# Shaping a minibinder for a MerR family regulator

The target is a MerR family transcriptional regulator from Stappiaceae, possibly just one domain of it.

Target sequence: MKLLDIAEVSRQTGVAASTLRYYEEQGLIESMGRRGLKRLFEPNIALKLSFISLGKAAGFSLEDIKGMIGANGQPKISRDKLFERVAELDDQIKRLQKLREAVKHVAECPHPSHMDCGKFRRLLQIGTRRRPAKAGKPSTPRRSNAKP

Starting binder, 72 residues: ESMVEFALRMGERIYGDDPEMARLFKLIRSGDYREALNLVRRLRREKYENSDDEIERAILRLFEHYLKMKLQ

This is the structural model for those sequences.
């Protein structure tokens, strides 16, 4: 069994050391021992960190991901939590479908130019309500620039 | 384990129409771990690590780590 210190884990996975400490504080990962003052982590830590990244990319909270990992590597995936995420996705799909229909309606506008369509021009002119969203939000869907 | 099974089910659902991803999932399920490791390393190196698809990148990283563990 080969244990890894935090610098080795960070190098192997690309996860910043501060993030690793935060995950340990939150109980998502656990150290298995010490060498002097340094925490040592289990060999499967890279697998756990990859799973955490996948869960975040799929939109789960860290609390949900913690439940999915389970104690001692045993799975404890809550069906209720999975169904909650399904419901959230259903809501997102409905909102995206409404957005798609609005954009389609603008694209089908009979005006000779989209700039002549009131809905299209309004979308272009709303940019002051929606900041250019390249500022670092912690979780970031890439948004196209919202129109002023 | 259940983390890997979760990732397999997600990947098959989302990427089942990608022939190389589908082949990777099949190799993992059939226990052809060396061939699966070779494939996942190639996919990460050549086509997918610079992808904008965060889920795809995360799945491939997870499987590489899993397969390295299985072949130890």
């Amino acid at each position: 069994m080969k244990l890894l210190d935090i610098a080795e884990v960070s190098r192997q996975t690309g996860v910043a050391a501060s993030t690793l400490r935060y995950y340990e504080e939150q109980g998502l990962i656990e150290s298995m021992g010490r060498r002097g003052l340094k925490r040592l982590f289990e060999p499967n830590i890279a697998l756990k960190l990859s799973f955490i990244s996948l869960g975040k990319a799929a939109g789960f909270s860290l609390e949900d991901i913690k439940g999915m990992i389970g104690a001692n590597g045993q799975p404890k995936i809550s069906r209720d939590k999975l169904f909650e995420r399904v419901a959230e996705l259903d809501d997102q799909i409905k909102r995206l479908q409404k957005l798609r229909e609005a954009v389609k309606h603008v694209a089908e506008c009979p005006h000779p130019s989209h700039m002549d369509c009131g809905k299209f021009r309004r979308l272009l002119q709303i940019g002051t309500r929606r900041r250019p969203a390249k500022a670092g939000k912690p979780s970031t869907p890439r948004r196209s620039n919202a129109k002023p | 384990e259940s983390m890997v099974e979760f990732a397999l089910r997600m990947g098959e659902r989302i990427y089942g129409d990608d022939p190389e991803m589908a082949r990777l999932f099949k190799l993992i399920r059939s226990g052809d771990y060396r061939e699966a490791l070779n494939l996942v390393r190639r996919l990460r190196r050549e086509k997918y690590e610079n992808s904008d698809d965060e889920i795809e990148r995360a799945i491939l990283r997870l499987f590489e780590h899993y397969l390295k563990m299985k072949l130890q």

The site is largely hydrophobic, centred on a helical stretch bearing target Leu47, Ser50, Phe51 and Leu54. The binder covers it with helices 1 and 4, while its N-terminus lies against Pro75 in a target loop. All structures and binding effects here come from computation rather than experiment.

## Trial 1

Binder leucine 62, which sits in helix 4 against target Leu47, Ser50 and Phe51, changes to phenylalanine. The mutation is predicted to boost binding and is kept. Phe62 touches the same three residues, and its larger ring may cover them more fully. Binder Ile55 and Arg61 also gain contacts with target Ala58 and Ser50, respectively.

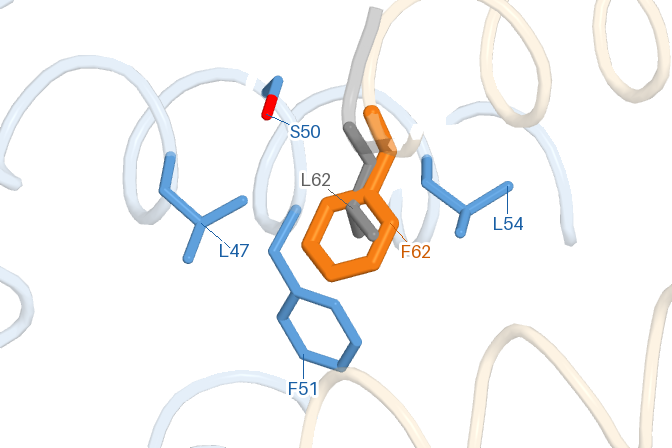
Leucine 62 (gray) to phenylalanine (orange), with target Leu47, Ser50, Phe51 and Leu54 in blue. In every panel, a dashed line is a polar contact in that particular model; only those that persist from model to model count as bonds in the text.

## Trial 2

The mutations are glutamate 1 to methionine, histidine 65 to valine and leucine 67 to alanine. Of the old residues, only His65 in helix 4 has a steady partner, target Leu47. The modelled interaction gets stronger, making this the running best. Val65 meets target Ala46 and Leu47, Met1 grazes target Pro75 and Ile77, and Ala67 makes no lasting contact. Nonpolar side chains plausibly suit both patches, though no single mutation can be credited.

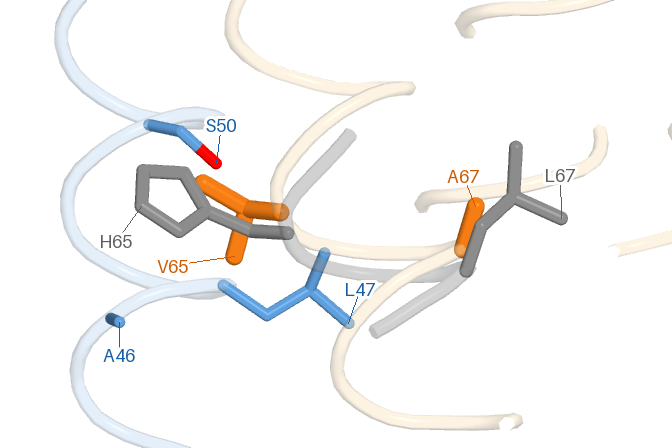
Histidine 65 to valine and leucine 67 to alanine, with target Ala46, Leu47 and Ser50.

## Trial 3

This trial changes methionine 1 to glutamine, methionine 3 to glycine and aspartate 52 to serine. Met1 grazes the target loop, Met3 in helix 1 rests on target Leu47, Lys48 and Phe51, and Asp52 lies in a binder loop outside the interface. The variant is expected to be a weaker binder and is dropped. The binder shifts, with Gln1 reaching target Leu47 and Gly3 only skimming Phe51. Glycine may cost both packing and helix stability.

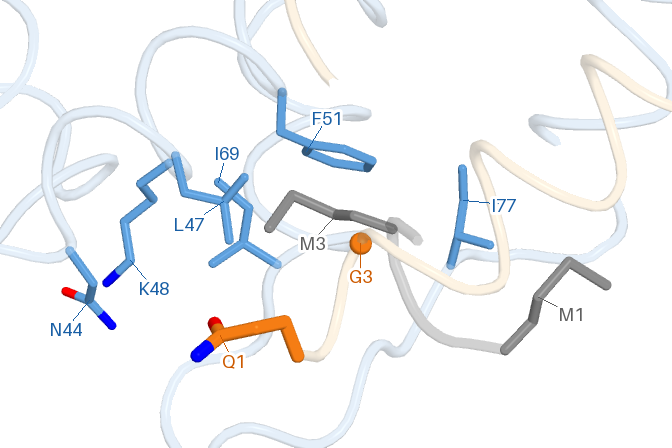
Methionine 3 to glycine and methionine 1 to glutamine, with target Leu47, Lys48, Phe51 and Ile77.

## Trial 4

Four mutations come together: phenylalanine 6 to methionine, methionine 10 to arginine, aspartate 52 to leucine and arginine 61 to glycine. In helix 1, Phe6 contacts target Phe51, Phe60 and Met68, and Met10 brushes target Ala58. Arg61 hydrogen-bonds to the backbone of target Gln12. The set is predicted to diminish binding sharply and is discarded. No reliable binding arrangement emerges, perhaps because an aromatic ring is lost and a charge approaches a nonpolar surface.

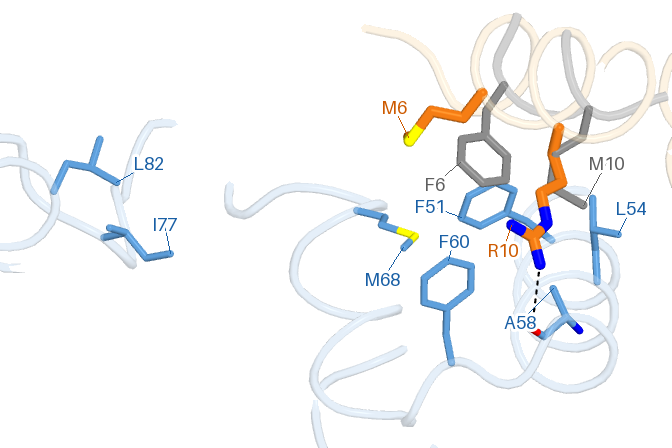
Phenylalanine 6 to methionine and methionine 10 to arginine, with target Phe51, Ala58, Phe60 and Met68.

## Trial 5

Helix 4 receives arginine 61 to tyrosine, phenylalanine 62 to tyrosine and valine 65 to alanine. Arg61 bonds to target Gln12, while the other two cover target Ala46, Leu47, Ser50 and Phe51. The modelled interaction gets weaker, so the running best stands. The binder moves, Tyr61 trades the hydrogen bond for contact with target Ser50 and Ser53, and Ala65 retains only Leu47. Binder Met3 also leaves target Leu47 and Lys48, so lost packing may contribute.

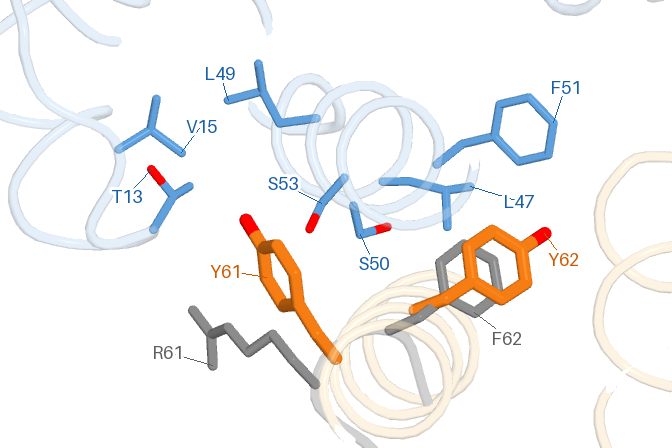
Phenylalanine 62 and arginine 61 each to tyrosine, with target Leu47, Ser50, Phe51 and Ser53.

## Trial 6

Next come alanine 58 to serine, isoleucine 59 to valine and phenylalanine 62 to leucine. The first two touch target Leu54, and the third touches Leu47, Ser50 and Phe51. Predicted binding stays about the same, and the set is not kept. Those contacts persist, and binder Val4 gains target Leu47. The contacts do not clearly explain why undoing trial 1 is tolerated here.

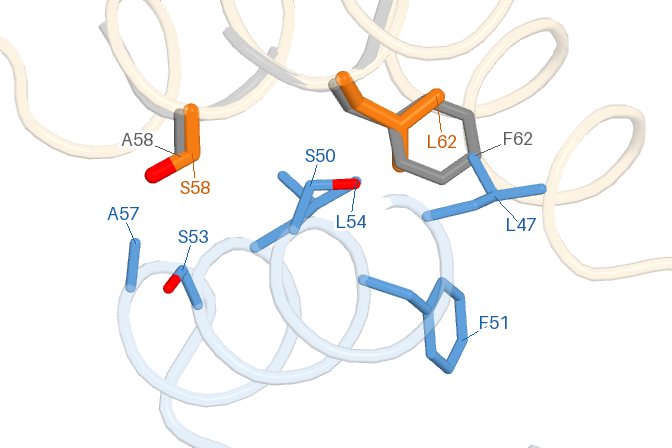
Phenylalanine 62 to leucine and alanine 58 to serine, with target Leu47, Ser50, Phe51 and Leu54.

## Trial 7

Binder lysine 68, a helix 4 residue with no steady target partner, changes to arginine. The modelled interaction is essentially unchanged, and lysine stays. Arg68 also remains outside the interface, which probably explains the result.

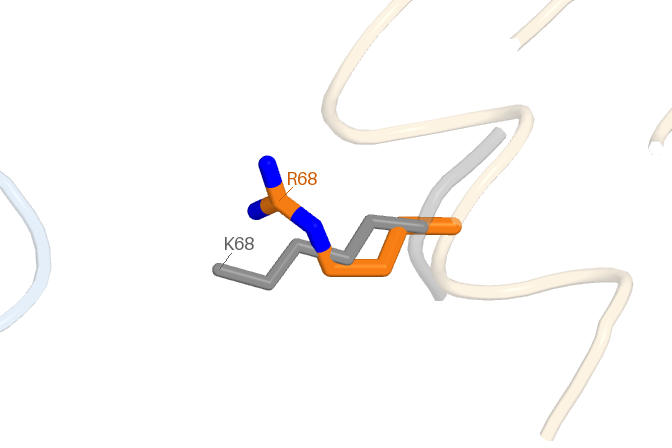
Lysine 68 to arginine, with no target residue close enough to draw.

## Trial 8

Binder valine 65, lying against target Ala46 and Leu47, changes to phenylalanine. This is predicted to diminish binding, so valine stays. The ring adds target Thr13 and Ser50, but binder Glu54 loses target Ala57 and binder Met69 loses target Asn44. With these neighbours, the extra bulk may disturb how helix 4 sits.

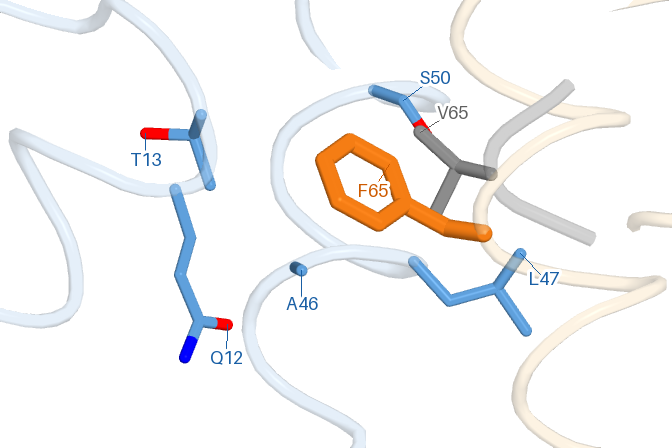
Valine 65 to phenylalanine, with target Thr13, Ala46, Leu47 and Ser50.

## Trial 9

In helix 1, isoleucine 14, which has no stable target contact, changes to leucine. Expected binding is much the same, and the mutation is set aside. Leu14 finds no partner either. Binder Met1 gains a backbone hydrogen bond with target Ile77 and binder Phe6 reaches target Leu82, without evident benefit.

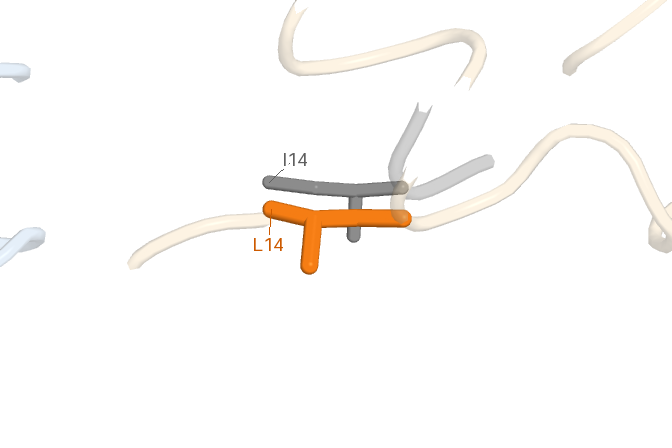
Isoleucine 14 to leucine, with no target residue nearby.

## Trial 10

Binder isoleucine 59, resting on target Leu54, changes to leucine. Predicted binding holds level, and the running best stands. Leu59 keeps that contact, and binder Met10 also reaches Leu54. The position seems to accept similar aliphatic shapes.

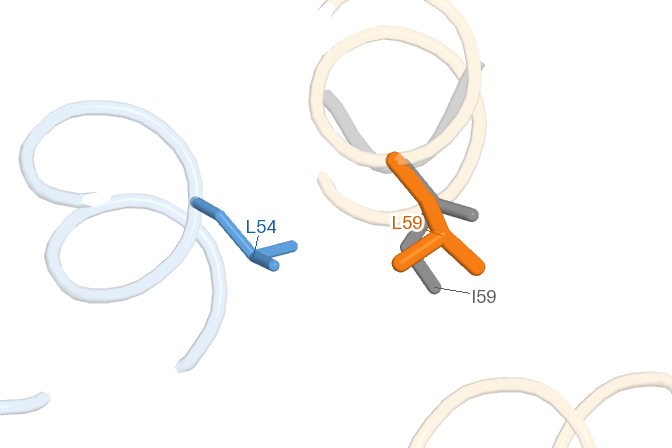
Isoleucine 59 to leucine, beside target Leu54.

## Trial 11

The mutations are methionine 3 to phenylalanine, isoleucine 59 to leucine, phenylalanine 62 to tyrosine and valine 65 to phenylalanine. Met3 touches target Leu47, Lys48 and Phe51, while the others line the target helix from Ala46 to Leu54. This design is expected to be a stronger binder and becomes the running best.

Phe3 nestles among target Phe51, Leu54, Met68 and Pro75. The backbones of Phe3 and Met1 hydrogen-bond to those of target Pro75 and Ile77, probably securing the N-terminus to that loop, and binder Phe6 trades target Phe51 for Leu82. Leu59 keeps target Leu54, Tyr62 adds it, and Phe65 covers target Ala46 and Leu47. Phe65 alone was unfavorable in trial 8, so the other mutations may accommodate it or outweigh its cost.

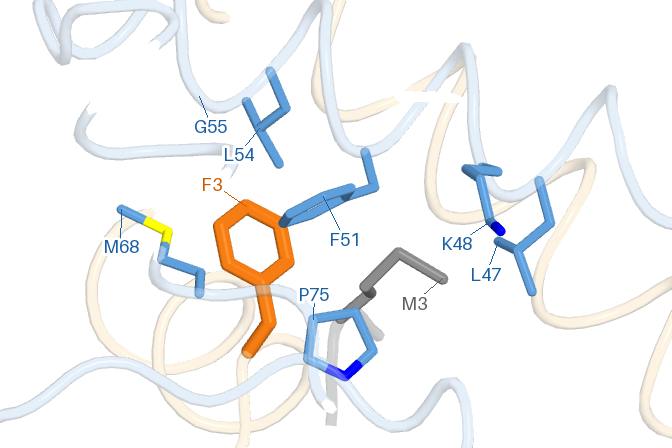
Methionine 3 to phenylalanine, with target Phe51, Leu54, Met68 and Pro75.

## Trial 12

Binder glutamate 64, in helix 4 but outside the interface, changes to tyrosine. The modelled interaction is about as strong as before, and glutamate stays. Tyr64 makes no steady contact. Binder Arg61 exchanges its bond to target Gln12 for contact with Ser50, suggesting that this bond is dispensable.

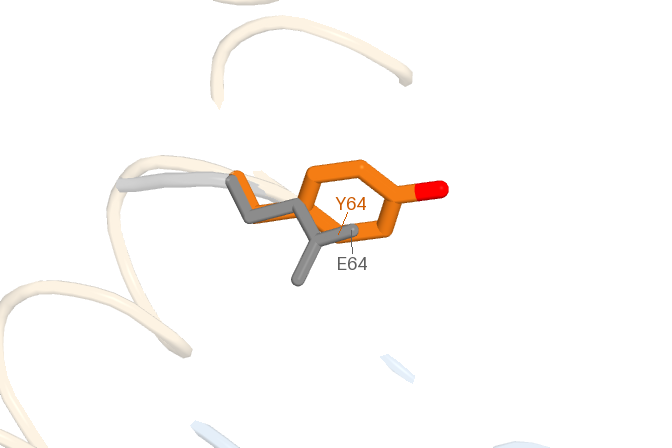
Glutamate 64 to tyrosine, with no target residue in range.

## Trial 13

This trial combines aspartate 52 to methionine, glutamate 54 to asparagine, alanine 58 to leucine and arginine 61 to serine. Asp52 has no partner, while the others meet target Ala57, Leu54 and Gln12, respectively. A weaker binder is expected, and the set is dropped. Leu58 adds target Ser53, but Asn54 and Ser61 only graze target Ala57 and Ser50. Shortening those two side chains may loosen helix 4's hold.

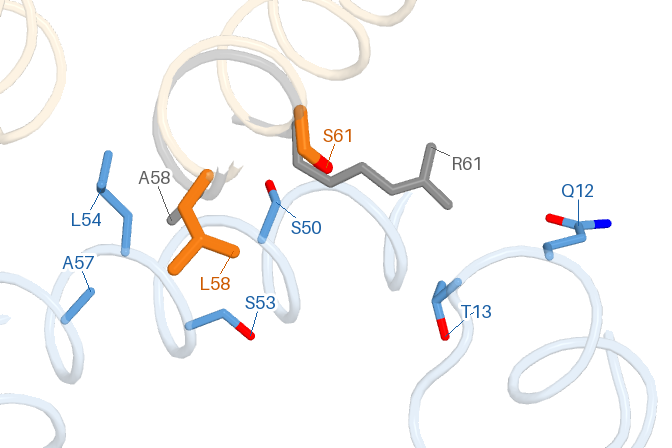
Alanine 58 to leucine and arginine 61 to serine, with target Gln12, Ser50, Ser53 and Leu54.

## Trial 14

The changes are phenylalanine 3 to methionine, arginine 61 to asparagine and tyrosine 62 to phenylalanine. Phe3 bridges the target's helices and loop, Arg61 bonds to target Gln12, and Tyr62 covers the central patch. The modelled interaction gets much weaker, leaving the running best in place. Met3 returns to target Leu47, Lys48 and Phe51, and both backbone bonds to the loop vanish. Asn61 loses target Gln12 and Phe62 loses target Leu54, so several losses may contribute.

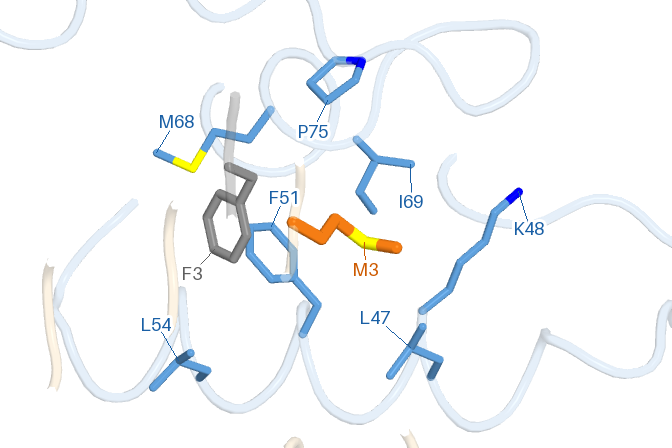
Phenylalanine 3 to methionine, with target Leu47, Lys48, Phe51 and Pro75.

## Trial 15

Here the mutations are methionine 1 to tryptophan, methionine 10 to glutamate, glutamate 54 to aspartate and tyrosine 62 to methionine. Met1 bonds to target Ile77, Glu54 touches target Ala57, and Met10 and Tyr62 share target Leu54. The combination is predicted to diminish binding greatly and is rejected. The binder cannot be placed with confidence. A charge beside Leu54 and the missing ring at binder position 62 are plausible causes.

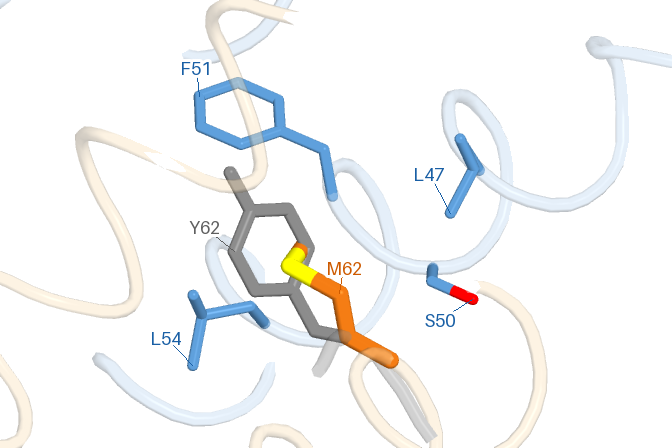
Tyrosine 62 to methionine, with target Leu47, Ser50, Phe51 and Leu54.

## Trial 16

Binder phenylalanine 3, set among target Phe51, Leu54, Met68 and Pro75, changes to methionine on its own. The result is expected to be a far weaker binder, so Phe3 stays. Met3 retains only target Phe51, both backbone bonds to the loop disappear, and binder Phe6 retreats from target Leu82 to Phe51. This isolates the importance of Phe3, whose rigid ring probably organizes the surrounding contacts.

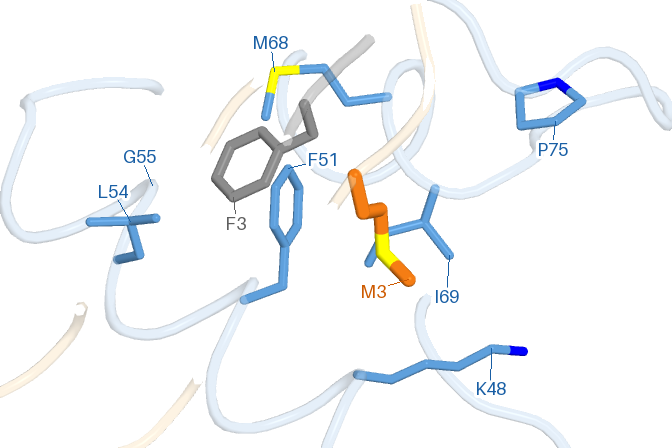
Phenylalanine 3 to methionine, with target Phe51, Leu54, Met68 and Pro75.

## Trial 17

This set comprises methionine 1 to glycine, phenylalanine 6 to tyrosine, methionine 10 to glutamine and phenylalanine 65 to histidine. Met1 bonds to target Ile77, and Phe6 contacts target Phe60, Ile77 and Leu82. Met10 touches target Leu54, and Phe65 covers target Ala46 and Leu47. The modelled interaction gets far weaker, and nothing is kept. There is no dependable structure to inspect, but more polar side chains probably suit these hydrophobic partners poorly.

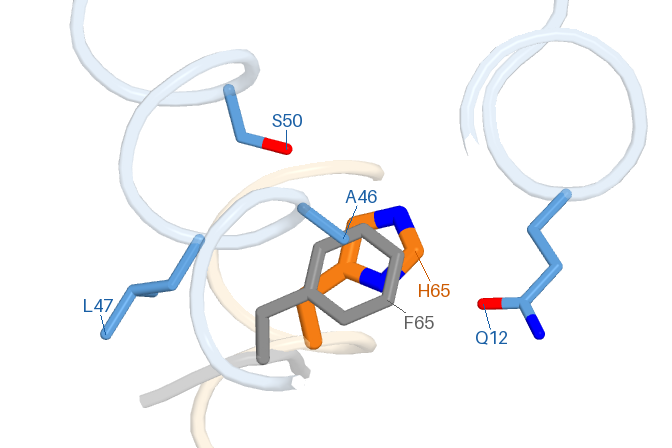
Phenylalanine 65 to histidine, with target Gln12, Ala46, Leu47 and Ser50.

## Trial 18

The mutations are methionine 1 to glutamate, serine 2 to valine, glutamate 54 to tryptophan and methionine 69 to phenylalanine. Met1 bonds to target Ile77, Ser2 brushes target Pro75 and Lys76, and Glu54 and Met69 touch target Ala57 and Leu47, respectively. Together the changes are predicted to diminish binding severely and are discarded. Glu1 and Trp54 keep the old contacts, Val2 meets target Gln74, and Phe69 adds target Asn44. These contacts do not explain the loss.

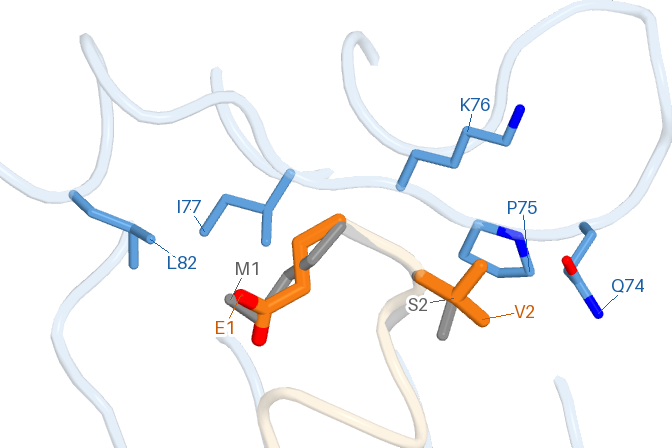
Methionine 1 to glutamate and serine 2 to valine, with target Gln74, Pro75, Lys76 and Ile77.

## What this target wants from a binder

The overall best is the design from trial 11, which is expected to be a far stronger binder than the start. Its new residues are Met1, Phe3, Leu59, Tyr62, Phe65 and Ala67.

Final sequence: MSFVEFALRMGERIYGDDPEMARLFKLIRSGDYREALNLVRRLRREKYENSDDEIERALLRYFEFYAKMKLQ

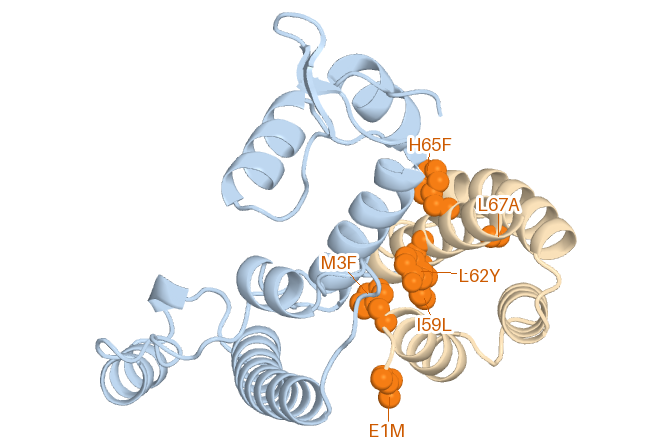
The final complex, with the target pale blue, the binder pale orange and side chains that differ from the start as orange spheres.

The predictions favor a hydrophobic face across helices 1 and 4. The clearest preference is for phenylalanine at binder position 3, between target Phe51, Leu54, Met68 and Pro75, with the binder's N-terminal backbone bonded to the target loop. Nonpolar Phe6 and Met10 extend that surface.

On helix 4, the predictions lean toward an aromatic residue at position 62, although leucine is tolerated in one combination. Position 59 accepts several aliphatic side chains against target Leu54. Position 65 suits a nonpolar residue over target Ala46 and Leu47, with the acceptable size apparently depending on the rest of the interface.

The predictions argue against giving up the ring at position 3. Polar residues at position 10 and replacements of Arg61 also look risky, though both appear only alongside other mutations. Single changes outside the interface, at binder positions 14, 64 and 68, offer no predicted gain.